# Binding the helical face of a MazG-like domain

Target, the putative catalytic core domain of a MazG-type NTP pyrophosphohydrolase from Pseudomonadota: MQILKDLPPGTIWPHLLEAIEVNVLSDLRSYAQSKQNDVERGADTPDLAALLVDKYCEGLAVALRIAGIDSSVRQEGDRLCRVIDAKFDEHRQARWAARPCSLNY
Starting minibinder, 73 residues: SDSEIDEAVEAVLELAAADGGPVTPELRRKAREAVKEARASENPLEVADKYRDELGLKVPSYLFVAILLIKNQ

Here is the predicted structure of the unmutated complex.
């Protein structure tokens, strides 16, 4: 964590808090993107991807609570789960629109 | 101060318990070593990496360092 090396003496805590928020959101977003990629490759289901993101987010949130750090990580995790849900709803609709359907006759 | 160190040690033990590990006297001793070493180090992230592995914690090291440095003023 680069910020810790540059902190003036006696000011570690405020700068550490800012760095932690940036890093935790970045990690969560990268994890969520990885799970979306897994679904797109056919390796995982959409429901599993959302569950894994939610569980990963909860682990981060617990550690932040213990550290006494306010964070938007829970809000961001919920947003990312909604993004996953919406993305795969679009995939389902696209497949339905593309499938041959005799009812159109 | 000793009370700030004790508070950080209790936070480490709470984290270990949340990860599902047993809270033992050995864990408390190691947690106290981690807190003291991190607070004395010019590179507390490196200390957090080392002790995270020794303590078997799943938390990212940058979050563990925040716990080790709780209220270090």
């Amino acid at each position: 964590m680069q910020i810790l090396k540059d902190l003036p003496p006696g000011t570690i805590w405020p700068h550490l808090l800012e760095a932690i928020e940036v890093n935790v959101l970045s990690d969560l977003r990268s994890y969520a993107q990885s799970k979306q990629n897994d679904v797109e490759r056919g390796a995982d289901t959409p429901d599993l991807a959302a569950l894994l993101v939610d569980k990963y987010c909860e682990g981060l949130a617990v550690a932040l609570r213990i550290a006494g750090i306010d964070s938007s990580v829970r809000q961001e995790g919920d947003r990312l789960c909604r993004v996953i849900d919406a993305k795969f709803d679009e995939h389902r609709q696209a497949r339905w629109a593309a499938r041959p359907c005799s009812l159109n006759y | 101060s000793d009370s700030e160190i004790d508070e950080a040690v209790e936070a480490v033990l709470e984290l270990a318990a949340a990860d599902g590990g047993p809270v033992t006297p050995e864990l408390r001793r190691k947690a106290r070593e981690a807190v003291k070493e991190a607070r004395a180090s010019e590179n507390p992230l490196e200390v957090a990496d080392k002790y995270r592995d020794e303590l078997g914690l799943k938390v990212p090291s940058y979050l563990f360092v925040a716990i080790l440095l709780i209220k270090n003023q």

MazG-type enzymes hydrolyze nucleoside triphosphates. Nothing here was measured: the structures and the effects on binding were all computed, and whether any of these designs really binds is unknown.

The site was mostly helical and mostly nonpolar. On the target, one helical stretch offered P9, I12, W13, L16, I20, N23, V24 and D27; another ran through L60, V62, A63, L64, I66 and A67. Loop residues K5, G68 and I69 lay at the edge.

The binder met this surface mainly with its helix 4. There, Y62 lay against target N23 and V24 and hydrogen-bonded to target D27, L63 covered target A63 and L64, and I67 covered target I66 and A67. Just before that helix, P60 sat on target L60; just after it, I70 sat on target A67. From helix 1, L15 covered target A63 and I66, while E14 touched I66 and formed a salt bridge with target R65.

Each mutant was built on the best design so far, called the baseline, and replaced it only if predicted to bind better.

## The middle of helix 4 and its neighbors

The first mutant carried L45Y and L63F. In the baseline, L45 on helix 3 only grazed target L4, while L63 sat against target A63 and L64. The result was a large predicted loss, and the baseline stayed. The model no longer placed the binder with confidence, so there were no new contacts to read. Phenylalanine is bulkier than leucine, and position 63 may have lacked room for it, though L45Y could also have contributed.

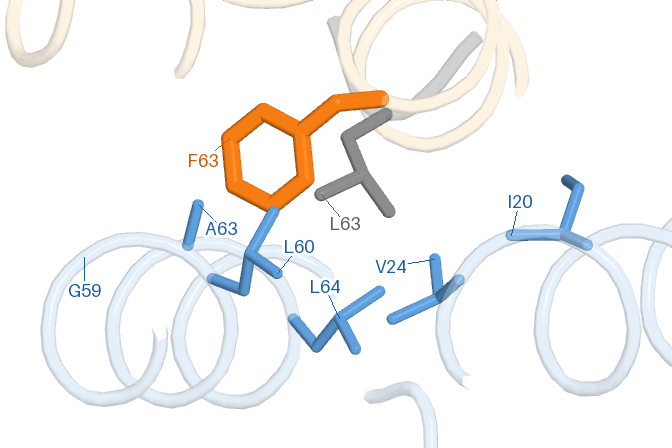
Close-up of L63F near target A63 and L64, with the old side chain gray, the new one orange and the target's residues blue. These views use one predicted model apiece and draw its polar contacts as dashes; a bond that most other predictions lack is treated as absent in the text.

The next mutant combined L15I and L63M, two swaps of one nonpolar side chain for another. L15 covered target A63 and I66; L63 covered target A63 and L64. Both together were strongly disfavored by the calculation, and the baseline was kept. Yet I15 held the same two neighbors, and M63 even added target V24. The binder's pose shifted, but the contacts don't explain so large a loss.

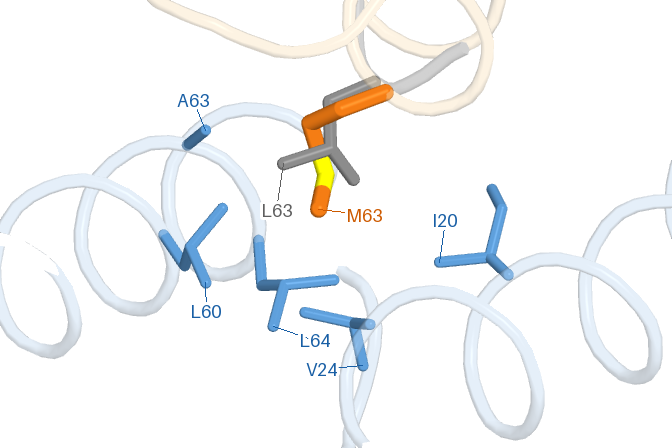
Close-up of L63M, with target V24, A63 and L64 among the residues drawn.

Then came V59T with Y62T. V59, in the loop before helix 4, brushed target A63; Y62 lay against target N23, V24 and D27, with its hydrogen bond to D27. This mutant, too, took a large predicted loss and was dropped. T62 kept only N23, and the pose moved, although L63 picked up target V24. Threonine is much smaller than tyrosine, which probably left V24 and D27 uncovered.

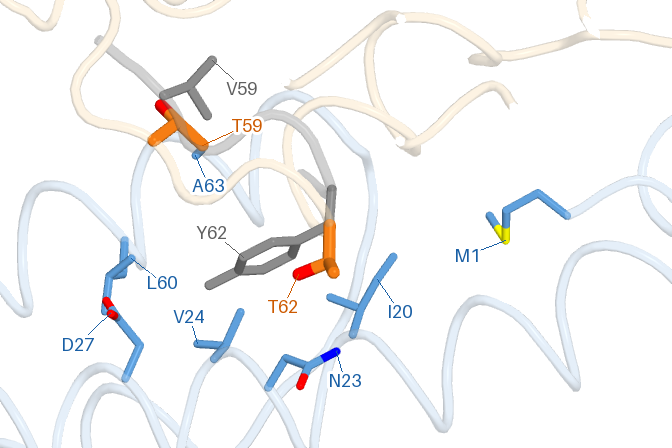
Close-up of Y62T and V59T, with target N23, V24, D27 and A63 among the residues drawn.

L63F returned in the next mutant, this time beside A11V. A11, on helix 1, made slight contact with target I66, and L63 had its usual place on target A63 and L64. Again the calculation strongly disfavored the pair, leaving the baseline unchanged. No trustworthy pose emerged. With a different partner change, the outcome was the same as before, which fits the idea that the ring is too bulky here but doesn't prove it.

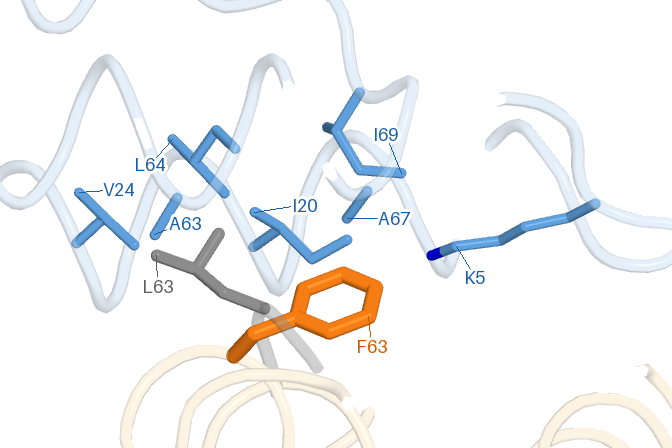
Close-up of L63F from the mutant that also carried A11V, with target V24, A63 and L64 among the residues drawn.

Three changes on helix 4 followed: L63R, V65H and A66R. L63 covered target A63 and L64, V65 brushed target L16, and A66 sat lightly among target W13, L16, I20, A67 and I69. A large predicted loss resulted, and the baseline held. The model gave no reliable arrangement. Two arginines had put positive charge against a largely nonpolar surface, a likely cost, though the three changes can't be separated.

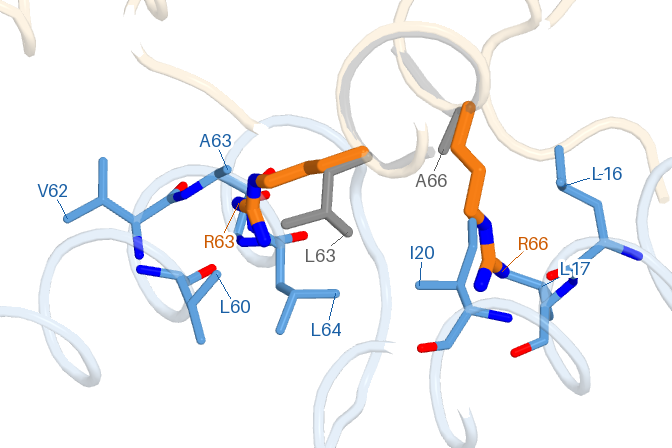
Close-up of A66R and L63R laid onto the baseline's pose, with target L16, I20, A63 and L64 among the residues drawn.

## Helix 1 and the two ends of helix 4

Attention moved to L15S, A18S and V59F. L15 covered target A63 and I66, A18 just reached target V62, and V59 just reached target A63. Together they were strongly disfavored by the calculation, so nothing was carried forward. The computed complex lost its definition, and no contacts could be assigned. Serine is smaller and more polar than leucine, so S15 probably suited the nonpolar pair A63 and I66 poorly.

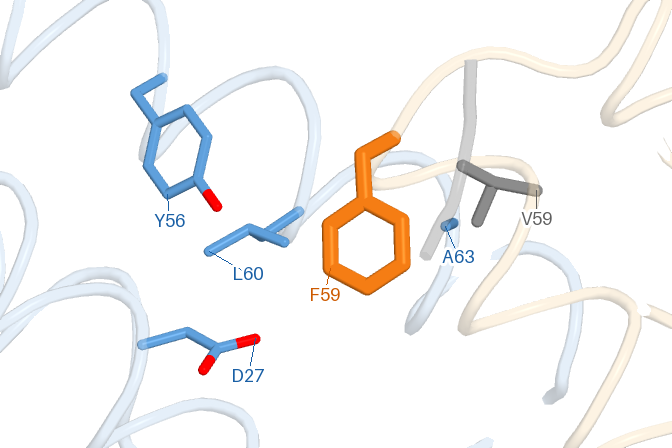
Close-up of V59F laid onto the baseline's pose, with target L60 and A63 among the residues drawn.

The following mutant held E14I, L45F and L69P. E14 paired with target R65 and touched I66, L45 grazed target L4, and L69, near the end of helix 4, skimmed target I12 and W13. The prediction was a large loss; the baseline remained. Once more the pose couldn't be trusted. Isoleucine has no charge to offer R65, which may have counted, but any of the three changes could be responsible.

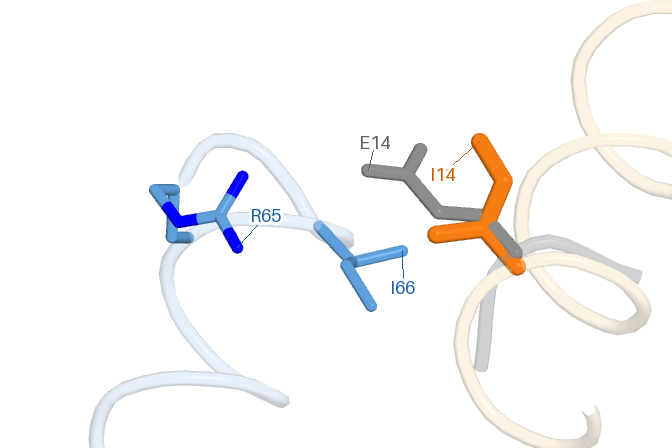
Close-up of E14I laid onto the baseline's pose, with target R65 and I66.

Next came A66M, I67K and I70K. A66 sat lightly among target W13, L16, I20, A67 and I69; I67 covered target I66 and A67; I70 covered target A67. This set brought another large predicted loss, and the baseline stood. No dependable contacts came out of the model. K67 would have set a positive charge against the nonpolar I66 and A67, a plausible cost, but not one this mutant isolates.

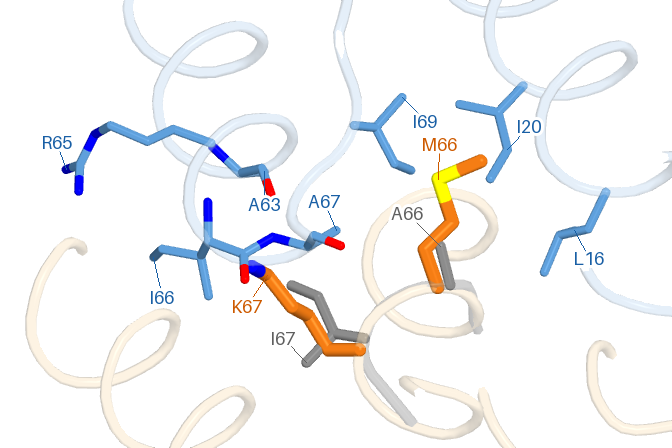
Close-up of A66M and I67K laid onto the baseline's pose, with target L16, I66 and A67 among the residues drawn.

At the other end of the helix, P60F was joined to Y62M. P60 sat on target L60, and Y62 held target N23, V24 and D27, including the hydrogen bond to D27. The calculation disfavored this mutant strongly as well, and the baseline was retained. Its pose was too uncertain to interpret. Methionine has no hydroxyl, so it couldn't replace tyrosine's hydrogen bond to D27; P60F may have mattered too.

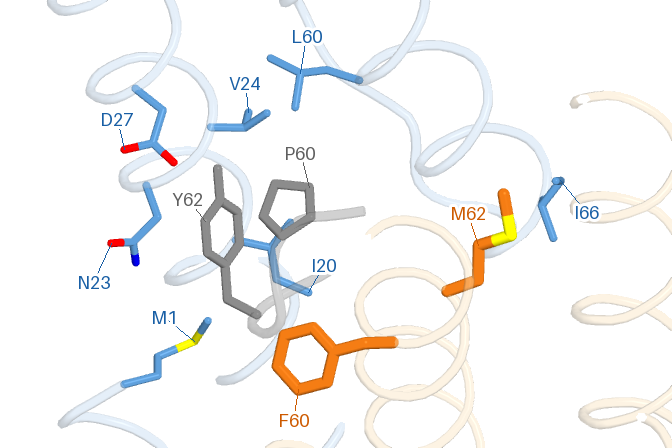
Close-up of Y62M and P60F laid onto the baseline's pose, with target N23, V24, D27 and L60 among the residues drawn.

## The C-terminal tail

I70K came back, now with K71P. I70 rested on target A67, while K71 had no steady contact with the target. This mutant showed a predicted gain and became the new baseline. K70 still covered A67, and P71 now sat against target W13. Proline is nonpolar where lysine is charged, so it probably suits the tryptophan better, though the two changes were never tested apart.

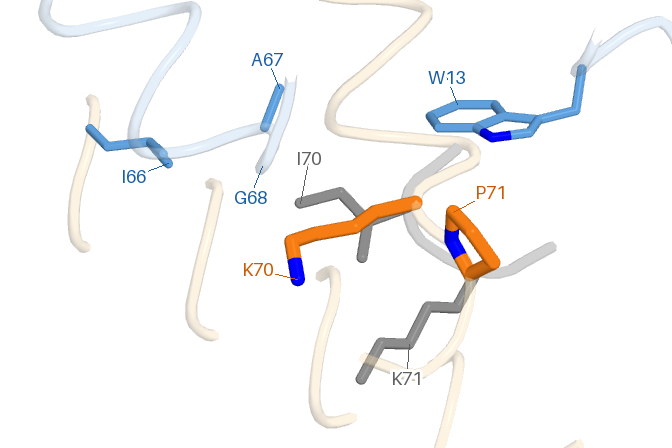
Close-up of I70K and K71P, with target W13 and A67 among the residues drawn.

On that new baseline, E14R, R39F and I67A were made. E14 now touched only target I66, R39 on helix 2 had no steady contact, and I67 covered target I66 and A67. A large predicted loss followed, so the K70 and P71 design stayed in place. The model couldn't settle on a pose. Alanine is smaller than isoleucine and would leave I66 and A67 less covered, one possible reason among three changes.

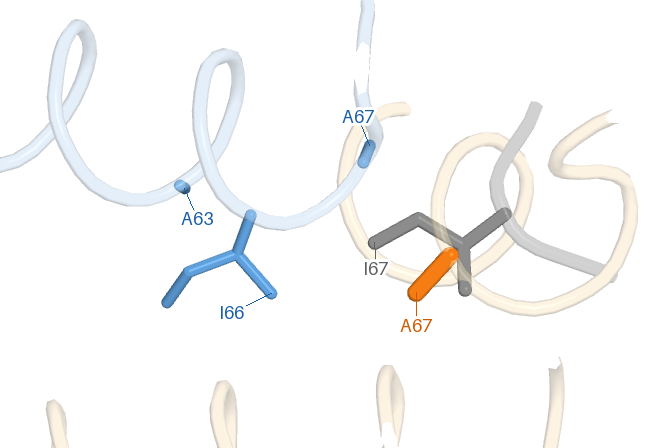
Close-up of I67A, with target A63, I66 and A67.

The next mutant brought Y62F, L69I and K70I. Y62 held target N23, V24 and D27 and hydrogen-bonded to D27; L69 skimmed target W13 and L16; K70 covered target A67. It, too, was strongly disfavored by the calculation, and the baseline was unchanged. F62 kept all three neighbors and added target M1, but the hydrogen bond was gone, since phenylalanine lacks the hydroxyl. Meanwhile I69 lost steady contact, and I70 moved from A67 to W13 and L16.

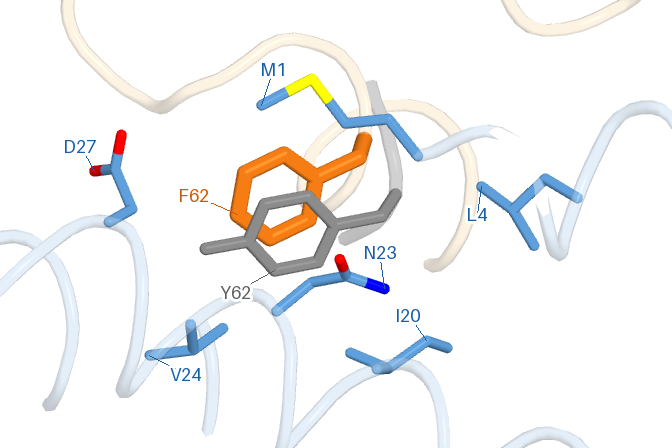
Close-up of Y62F, with target M1, N23, V24 and D27 among the residues drawn.

V59M and L69I were then paired. V59 brushed target A63, and L69 skimmed target W13 and L16. The outcome was a predicted loss, less severe than the previous one, and the baseline was kept. On contacts alone this is puzzling: M59 covered A63 more fully, I69 settled on W13, and K70 reached W13 as well. Nothing in the contacts explains the loss.

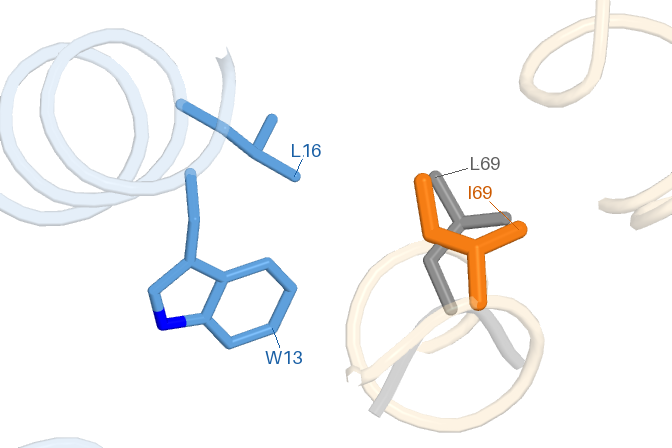
Close-up of L69I, with target W13 and L16.

## Helix 4 and the binder's outer positions

Another mutant joined G21R, L63I and V65L. G21, in a loop, had no steady contact; L63 now covered only target L64; V65 brushed target L16. This combination was favored by the calculation, a predicted gain, and it became the baseline. I63 covered both A63 and L64, L65 sat firmly on L16, and Y62 added target I20. R21 still touched nothing steadily. Leucine's larger nonpolar side chain probably helped cover L16, but the three changes share the credit.

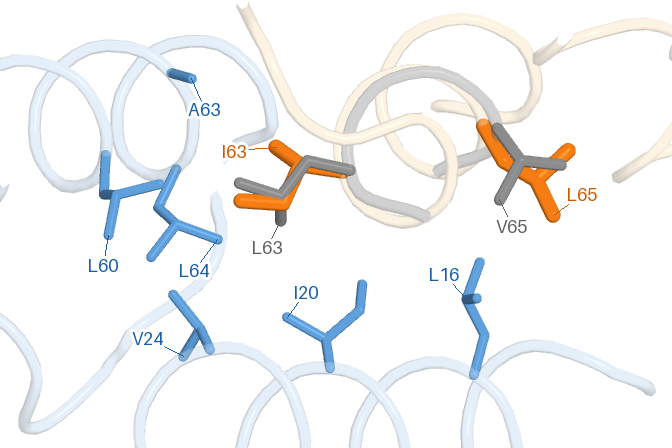
Close-up of L63I and V65L, with target L16, A63 and L64 among the residues drawn.

R39M and L69A were tried on this design. R39 now brushed target P9, and L69 skimmed target P9, I12, W13 and L16. The pair gave a predicted loss, and the baseline stayed. A69 grazed only W13, M39 had no steady contact, and P71 came away from W13, although Q73 moved onto it. Alanine's smaller side chain probably covers this nonpolar patch less well.

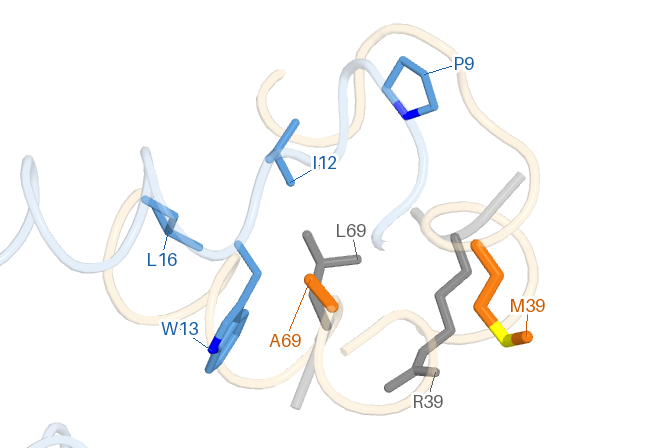
Close-up of L69A and R39M, with target P9, I12, W13 and L16.

The last mutant carried S61E, Y62F and K70R. S61 had no steady contact. Y62 covered target I20, N23, V24 and D27, hydrogen-bonding to D27 and to the backbone of N23 and V24. K70 covered target A67. The set met a large predicted loss, and the baseline stood. F62 reached M1 but lost D27 and every hydrogen bond, as expected without a hydroxyl. R70 had only light contacts, E61 none that held, and L69 moved onto W13.

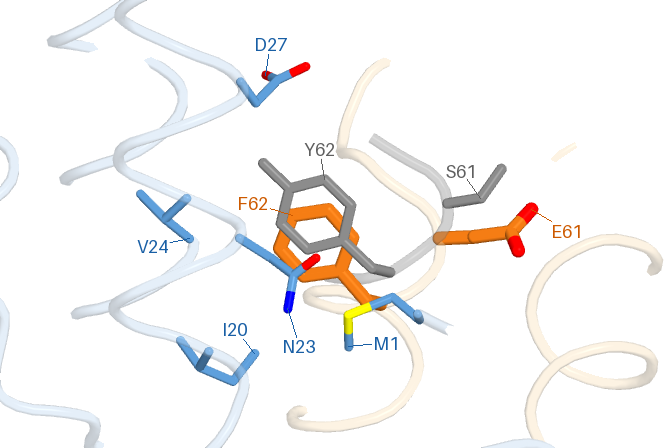
Close-up of Y62F and S61E, with target M1, I20, N23, V24 and D27.

## What this target wants from a binder

The best design overall was therefore the start plus I70K, K71P, G21R, L63I and V65L, with a predicted gain over the starting design: SDSEIDEAVEAVLELAAADGRPVTPELRRKAREAVKEARASENPLEVADKYRDELGLKVPSYIFLAILLKPNQ

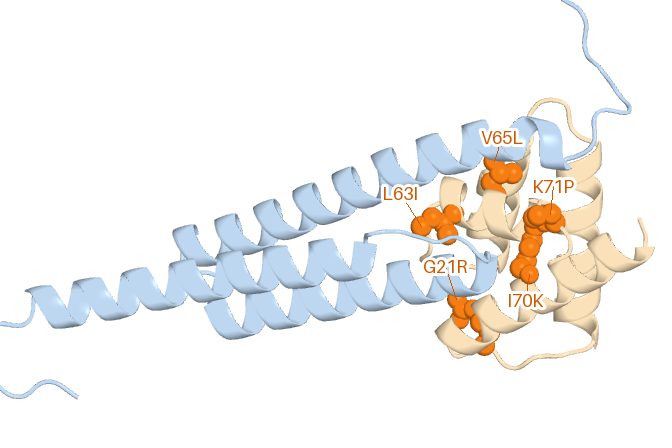
The whole final complex, with the target pale blue, the binder pale orange and the side chains that differ from the start shown as orange spheres.

The predictions favor a nonpolar helix 4 with one well-placed polar group. That group belongs to Y62, whose ring covers target I20, N23 and V24 while its hydroxyl serves D27 and the nearby backbone. Threonine, methionine and phenylalanine all appeared in losing mutants there, always with other changes, so tyrosine is the safest choice rather than a proven need.

Position 63 wants a nonpolar side chain of modest bulk over target A63 and L64. Isoleucine came with a gain; phenylalanine, methionine and arginine came with losses. Leucine at 65 suits target L16. At 67, isoleucine covers target I66 and A67, and both lysine and alanine fell in losing sets. A66 is best left small and uncharged, and L69 left as leucine, though neither was tested alone.

On helix 1, L15 covers target A63 and I66, and E14 lies beside I66; changes at either gave no gain. P60 is likewise best kept over target L60. In the tail, P71 against target W13 is favored, together with K70 over A67. Lysine at 70 also appeared in a losing mutant, beside A66M and I67K, so its own effect remains open.

What to avoid, on these predictions, is charge against the nonpolar helices, an oversized ring at 63, and the loss of tyrosine's hydroxyl near D27. Good contacts alone are no guarantee: some mutants kept or added them and still fared worse.